User: The target is copper resistance protein C from Pseudomonadota.

Target sequence: MPIIAGRALRLSLFLAGCLTSAGAFAHAHLQQPLPAAGSEVEASPQALTLNFSEGIETQFSGVTLTGPQQKTITLGKPVRSDSNKAQLTVPVEQALTPGEYTVDWHVVSVDGHKTKGQYTFTVK

Starting minibinder: SSKEEKERVIDRKMDDFFRRMKEEIEKKAAAAGEKGAEVKKALEEEMREKKRRYEELKPDLVEDQ

The predicted pose of the binder on its target:
């Protein structure tokens, strides 16, 4: 009796793989910002670097930096590293005075899911 | 108004994004040689799905402006 089990098995594995991965891993989470969340830095950073768990679409993403006395700091244009689509770099085009800074971020992952968050760092 | 200006900005960004995506699809199809038509068809389907997703996301993108 001939048995054609190999085609049925390959089809089942393909369908199972498609069903298990789609939605839960599409959201981008902040992982390792520079300056680090909650850190103190000795000198004004030249850029904010935000690393995410997923690739980021820069044209639909943004970062706001707020300094002492709730002063909004003007930032340069966000860019994504060509070699790392999950890394967002935002130039800091003015020297930051000593104090606590709040970073508010919102990003769209390459899969089209929006996330947002906030962290702080301090300039001494 | 300010909201209408924000919508115009997002519309322009979306148009530019998908125009660039179409250009990349054409490049990939050309590089695929004899498989070019098959590659283009698959990537255009992916682009249509992403367009649908971004249209659903558009109100949130406008609010972020």
């Amino acid at each position: 009796m001939p048995i054609i089990a190999g085609r049925a098995l390959r089809l089942s594995l393909f369908l199972a793989g498609c069903l298990t991965s789609a939605g839960a891993f599409a959201h981008a989470h902040l992982q390792q910002p520079l300056p680090a969340a909650g850190s103190e830095v000795e000198a004004s950073p030249q850029a904010l670097t935000l690393n995410f768990s997923e690739g980021i679409e820069t044209q639909f993403s943004g970062v706001t930096l707020t300094g002492p006395q709730q002063k909004t700091i003007t930032l340069g244009k966000p860019v994504r590293s060509d070699s790392n689509k999950a890394q967002l770099t935002v130039p800091v085009e003015q020297a930051l005075t000593p104090g606590e800074y709040t970073v508010d971020w919102h990003v769209v992952s390459v899969d089209g899911h929006k996330t947002k968050g906030q962290y702080t760092f301090t300039v001494k | 108004s300010s909201k209408e200006e924000k919508e115009r900005v997002i519309d322009r960004k979306m148009d530019d994004f998908f125009r660039r995506m179409k250009e990349e699809i054409e490049k990939k199809a050309a590089a695929a040689g004899e498989k070019g038509a098959e590659v283009k068809k698959a990537l255009e389907e992916e682009m249509r799905e992403k367009k649908r997703r971004y249209e659903e996301l558009k109100p949130d993108l406008v609010e972020d402006q």

All structures and binding outcomes here are computed predictions, and none has been measured.

The first design changes the binder's L to W at position 61. What happens?

Model: L61, on helix 2, rests against the target's F60. The mutant is predicted to bind far worse, and it has no reliable pose. Tryptophan may be too bulky beside that ring. The starting design remains the running best.

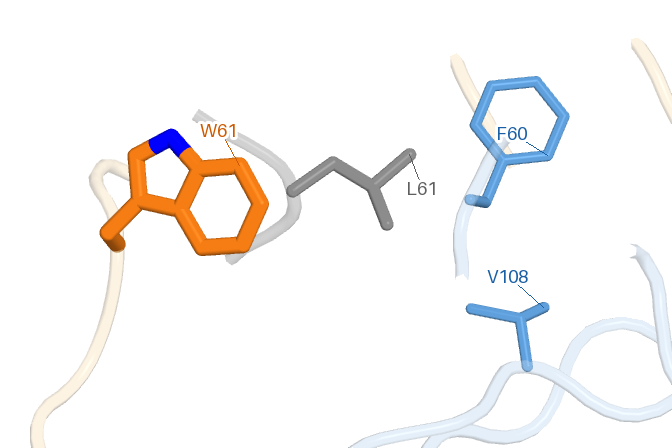
L to W at position 61 is overlaid on the earlier pose, with the old side chain gray, the new one orange, and target F60 and V108 blue. In every panel, a dashed line is a polar contact in that particular model; the description keeps to bonds found in a majority of the models.

User: What about F to M at position 17?

Model: F17, on helix 1, touches target E57, Q59 and F60. Methionine outperforms it in silico, and this design becomes the running best. M17 keeps the contacts with E57 and F60, while binder I10 reaches target F60, binder K13 settles against target Q59, and binder R53 forms a salt bridge with target D111. Some contacts with target G112 and H106 disappear. A flexible side chain may let helix 1 fit more closely around F60.

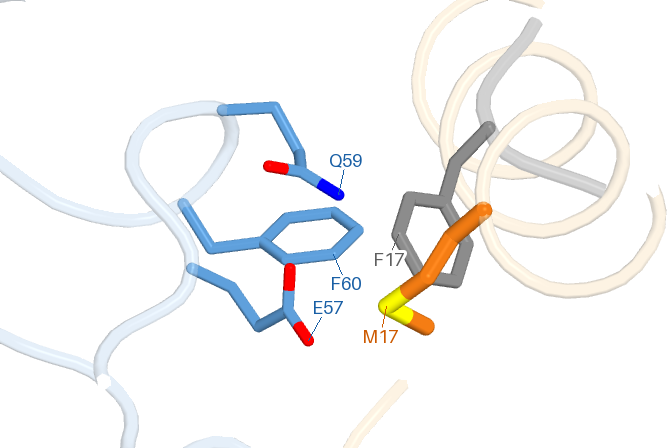
F to M at position 17 is shown with target E57, Q59 and F60.

User: And K to A at position 13, with E to L at position 24?

Model: K13 touches target Q59 and F60 and hydrogen-bonds to the Q59 backbone, while E24 forms a salt bridge with target K85. The calculation strongly disfavors the pair and yields no dependable pose. Lost packing or the lost salt bridge could be responsible, but their effects cannot be separated.

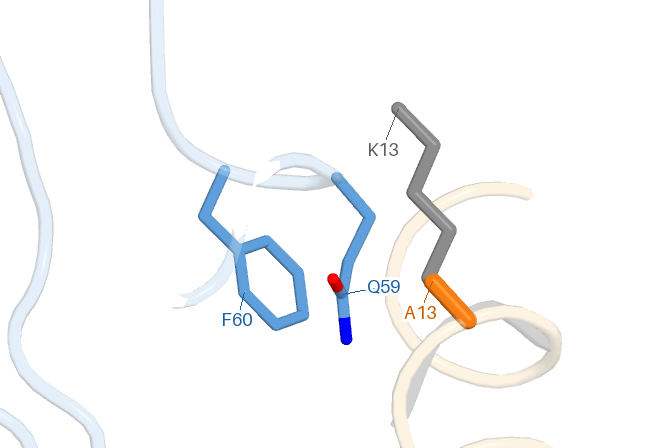
K to A at position 13 is overlaid on the earlier pose beside target Q59 and F60.

User: How do E to K at position 49 and Y to M at position 54 fare?

Model: On helix 2, E49 has no stable target contact, whereas Y54 touches target F60, V108 and G112 and hydrogen-bonds to the S109 backbone. This design is predicted to bind better, so both mutations join M17 in the running best. K49 makes no lasting contact, and M54 keeps the packing without the hydrogen bond. Binder R53 trades its salt bridge for contacts with target G112 and H113, and binder D64 regains a hydrogen bond to target H106. Methionine may suit this nonpolar patch, though neither mutation is tested alone.

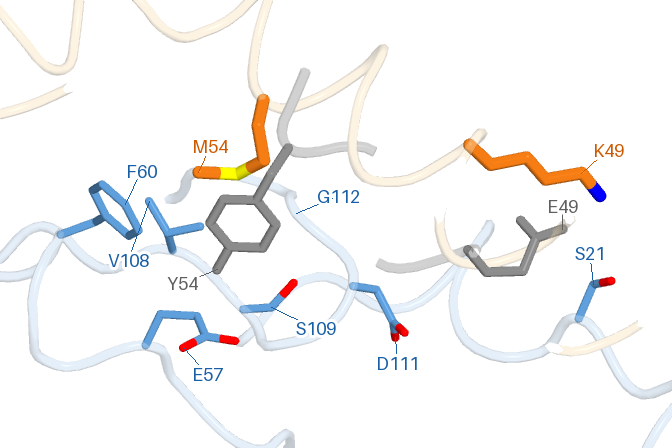
Y to M at position 54 and E to K at position 49 appear with target residues including F60, V108, S109 and G112.

User: What about K to E at position 13, with A to L at position 32?

Model: K13 meets target Q59 and F60, and A32 has no consistent partner. Predicted binding is about the same, so neither mutation is kept. E13 loses the backbone hydrogen bond but still touches both residues, and L32 stays free. Side-chain length may matter more than charge at position 13.

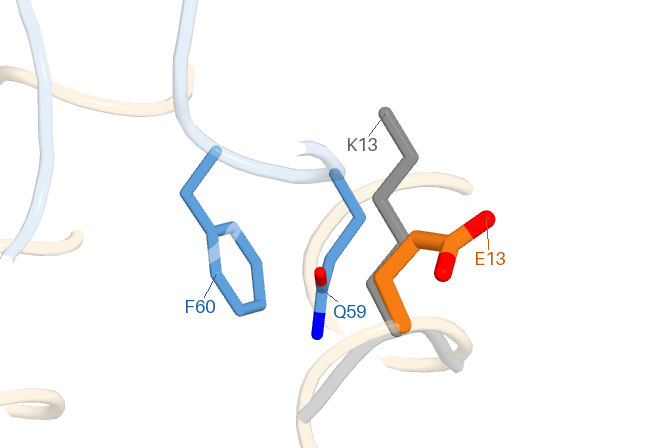
K to E at position 13 is shown with target Q59 and F60.

User: And K to G at position 35?

Model: K35, on helix 2, has no lasting contact with the target. The mutation is computed to be neutral and is not carried forward. Glycine makes none either, which probably explains the tolerance.

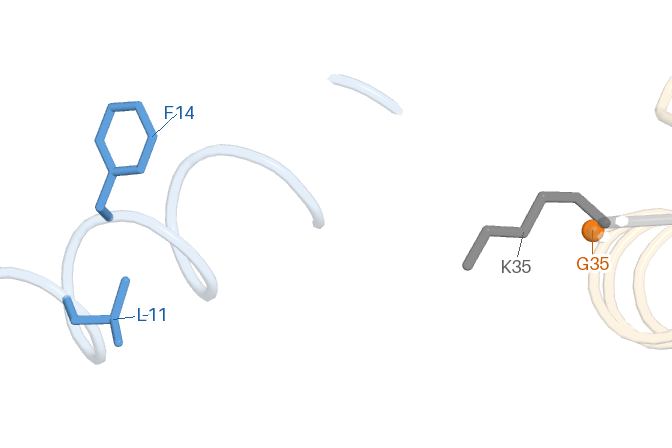
K to G at position 35 appears with target L11 and F14.

User: What does K to Y at position 50 do?

Model: K50, on helix 2, forms a salt bridge with target E57, hydrogen-bonds to the V110 backbone and lies along V110, D111 and G112. Tyrosine underperforms by a wide margin in silico. It hydrogen-bonds to E57 and touches D111 and G112, but the pose shifts, separating binder M17 from target E57 and binder M54 from target G112. A neutral ring apparently cannot replace lysine's link between an acid and the loop backbone.

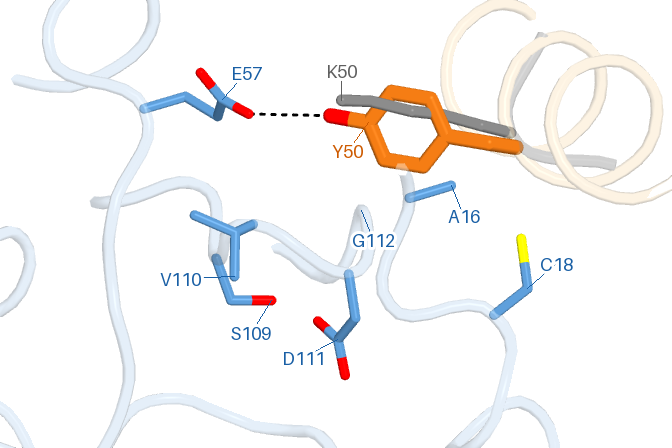
K to Y at position 50 is shown near target E57, V110, D111 and G112, with the old binder overlaid on the new pose.

User: How about E to A at position 56?

Model: E56, on helix 2, has no regular target partner. The calculation finds little difference, and the running best stands. Alanine also stays clear of the target, suggesting that this side chain contributes little.

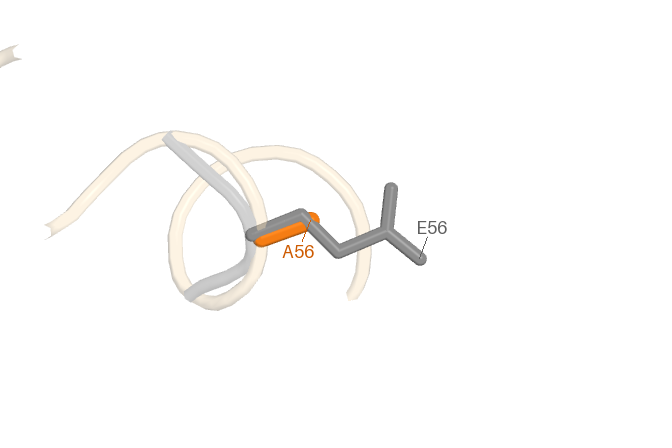
E to A at position 56 has no target residue close enough to draw.

User: And A to E at position 42?

Model: A42, also on helix 2, makes no stable target contact. Predicted binding hardly changes, so alanine stays. The added charge finds no partner, the likely reason it has little effect.

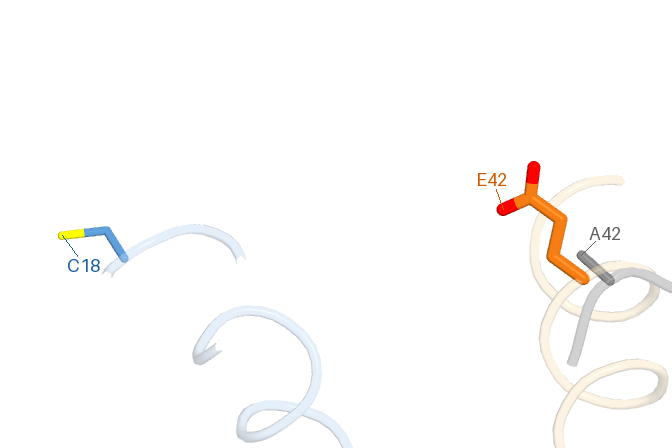
A to E at position 42 appears with target C18.

User: What about A to L at position 32 alone?

Model: A32, on helix 1, does not consistently touch the target. The design roughly matches the running best in silico and is set aside. Leucine gains no contact, so its extra nonpolar surface seems to go unused.

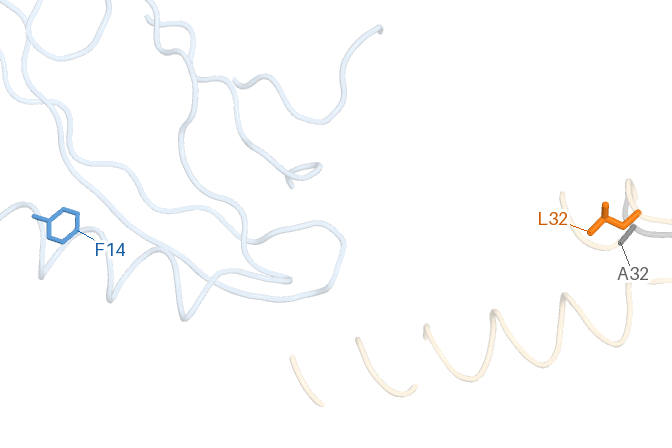
A to L at position 32 is shown with target F14.

User: What happens with R to Y at position 20 and L to V at position 61?

Model: R20 grazes target Q59, and L61 sits against target F60. Together the mutations are computed to be highly unfavorable, and no trustworthy pose emerges. Valine may be too short to reach F60. Alongside the tryptophan result, that suggests a narrow size preference at position 61, although Y20 could also be responsible.

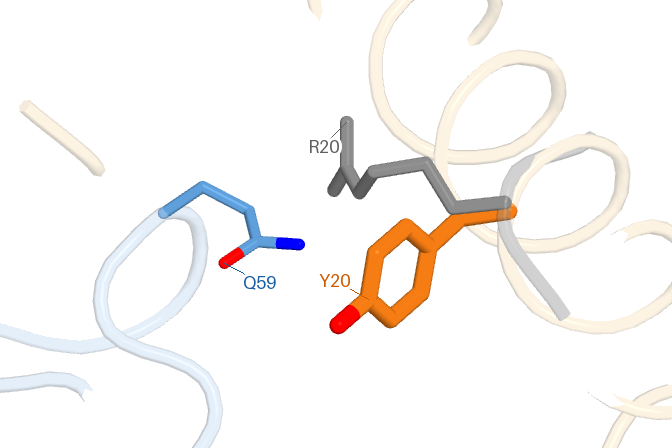
R to Y at position 20 is overlaid on the earlier pose beside target Q59.

User: And K to N at position 50, with D to Q at position 60?

Model: K50 links target E57 to the V110 loop, while binder D60 brushes target K114. Predicted binding is much worse. N50 keeps the backbone hydrogen bond and touches target D111 but loses the salt bridge, and binder R53 leaves target G112. Q60 still only brushes K114, so the shorter, uncharged N50 is the likelier cause.

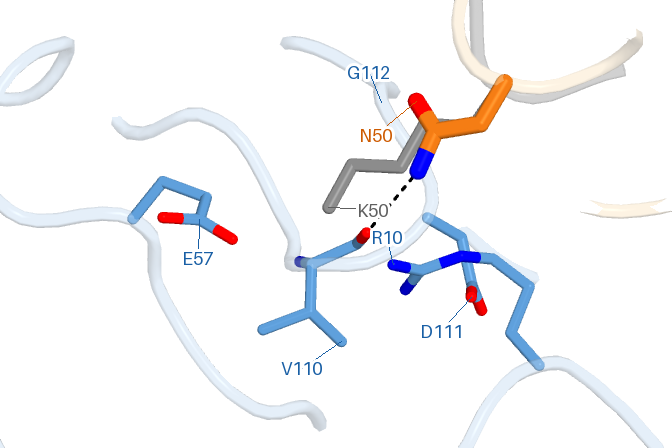
K to N at position 50 appears with target residues including E57, V110, D111 and G112.

User: How does M to K at position 17 fare?

Model: M17 lies against target E57 and F60. Lysine is disfavored by the calculation. It gains a salt bridge with E57 but loses F60, as does binder I10, and helix 2 sheds contacts with target V108 and G112. The charge pair seemingly cannot repay the lost nonpolar packing.

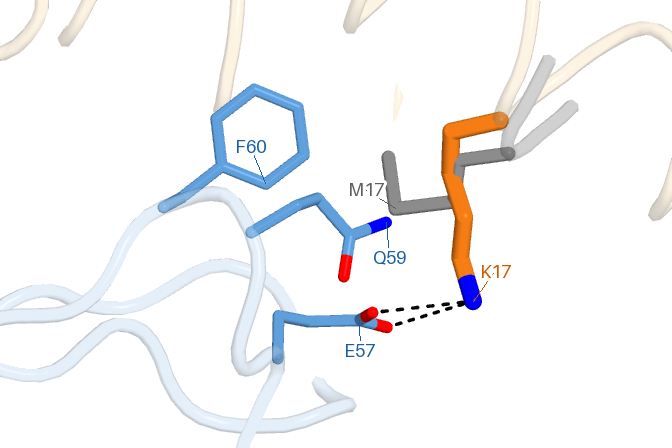
M to K at position 17 is shown with target E57, Q59 and F60.

User: What about K to R at position 50, with D to E at position 60?

Model: K50 holds both target E57 and the V110 backbone, and D60 skims target K114. The design greatly underperforms in silico. R50 keeps the salt bridge and touches V110 but loses the backbone hydrogen bond, and binder positions 50, 53 and 54 all lose target G112. E60 gains a salt bridge with K114. Arginine's broad tip may fit the loop poorly, though that mutation is not isolated.

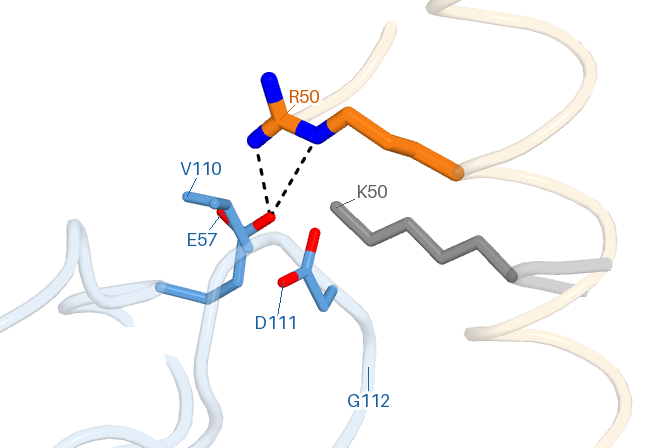
K to R at position 50 appears with target E57, V110, D111 and G112.

User: And M to F at position 17, with A to E at position 37?

Model: M17 contacts target E57 and F60, while A37 has no steady partner. This pair is predicted to bind far worse. F17 adds target Q59 and E37 remains free, but binder I10, K13 and M54 lose packing against target F60, Q59 and G112, respectively. The rigid ring may hold its neighbors away from the target.

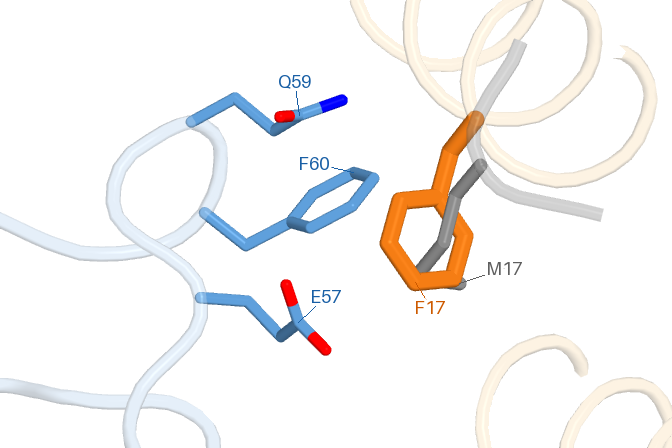
M to F at position 17 is shown with target E57, Q59 and F60.

User: What if M to F at position 17 comes with A to E at position 42?

Model: M17 again starts against target E57 and F60, with A42 unengaged. The combination is computed to be strongly unfavorable. F17 adds target Q59, binder I10 and K13 lose the same packing as before, and binder K50 loses packing on target V110, although binder D60 gains some on target K114. E42 finds no partner and is neutral alone, which points to phenylalanine.

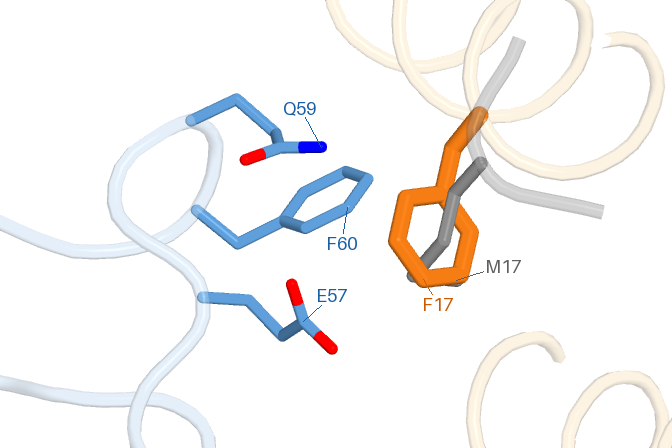
M to F at position 17 appears beside target E57, Q59 and F60.

User: How about K to E at position 13, with L to M at position 57?

Model: K13 touches target Q59 and F60, and L57, on helix 2, touches target K114. The calculation shows no clear preference, leaving the running best unchanged. E13 retains its packing, and M57 reaches target H113 as well as K114. Both positions appear to accept other side chains that preserve the packing.

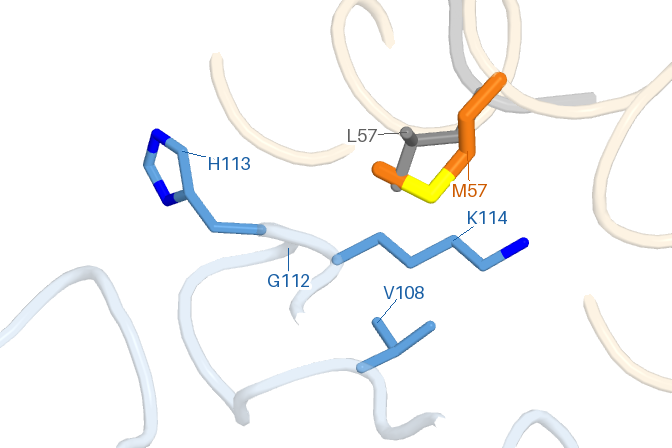
L to M at position 57 is shown with target V108, G112, H113 and K114.

User: And E to Q at position 38, with D to F at position 64?

Model: E38 has no persistent contact, while D64, near the binder's end, hydrogen-bonds to target H106 and forms a salt bridge with target K114. The design underperforms in silico. F64 touches both residues but makes neither polar interaction, and Q38 stays free, so the loss probably arises at position 64.

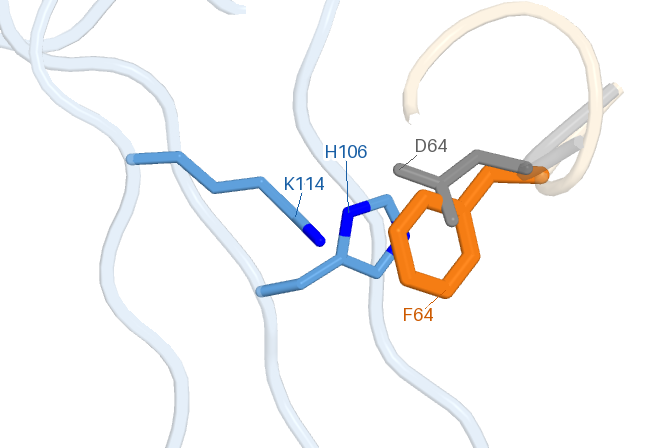
D to F at position 64 appears with target H106 and K114.

User: What about R to Q at position 20, with R to K at position 53?

Model: R20 lightly touches target Q59, and R53 hydrogen-bonds to the target's D111 backbone while resting on G112 and H113. The pair is predicted to bind worse. Q20 has no stable contact, and K53 preserves arginine's contacts, but binder K50 and M54 lose packing on target V110 and G112, respectively. These small changes do not clearly explain the result.

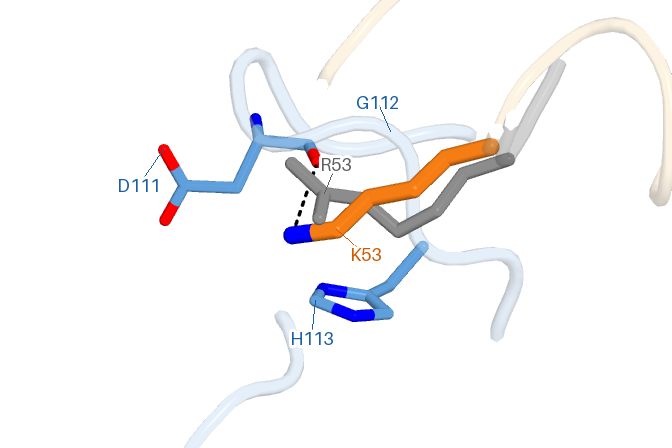
R to K at position 53 is shown with target D111, G112 and H113.

User: Which design is best overall?

Model: It carries F to M at position 17, E to K at position 49 and Y to M at position 54, and is predicted to bind far better than the start, with a confidently modelled interface.

Its sequence: SSKEEKERVIDRKMDDMFRRMKEEIEKKAAAAGEKGAEVKKALEEEMRKKKRRMEELKPDLVEDQ

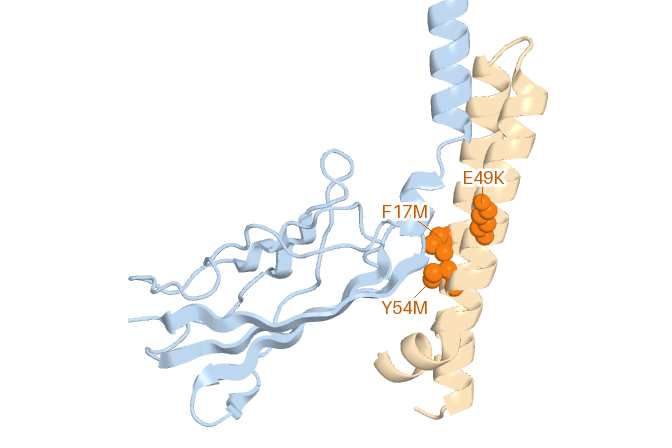
The whole final complex shows the target in pale blue and the binder in pale orange, with side chains that differ from the start as orange spheres.

User: What does this target want from a binder?

Model: The predictions favor surrounding target F60 with nonpolar side chains from both helices: binder I10, M14, M17, M54 and L61. Methionine is preferred at position 17, while position 13 accepts lysine or glutamate, both long enough to reach target Q59 and F60.

They also favor polar anchors: binder K50 linking target E57 to the V110 backbone, binder R53 on the target's D111 backbone, and binder D64 against target H106 and K114. Position 57 accepts leucine or methionine beside target K114.

The calculations argue against phenylalanine or lysine at position 17, tyrosine at 50 and tryptophan at 61. Paired mutations also cast doubt on alanine at 13, asparagine or arginine at 50, valine at 61 and phenylalanine at 64. Single mutations outside the interface bring no predicted gain, and neither do new salt bridges that come with lost packing around target F60 or the V110 loop in place of the favored arrangement.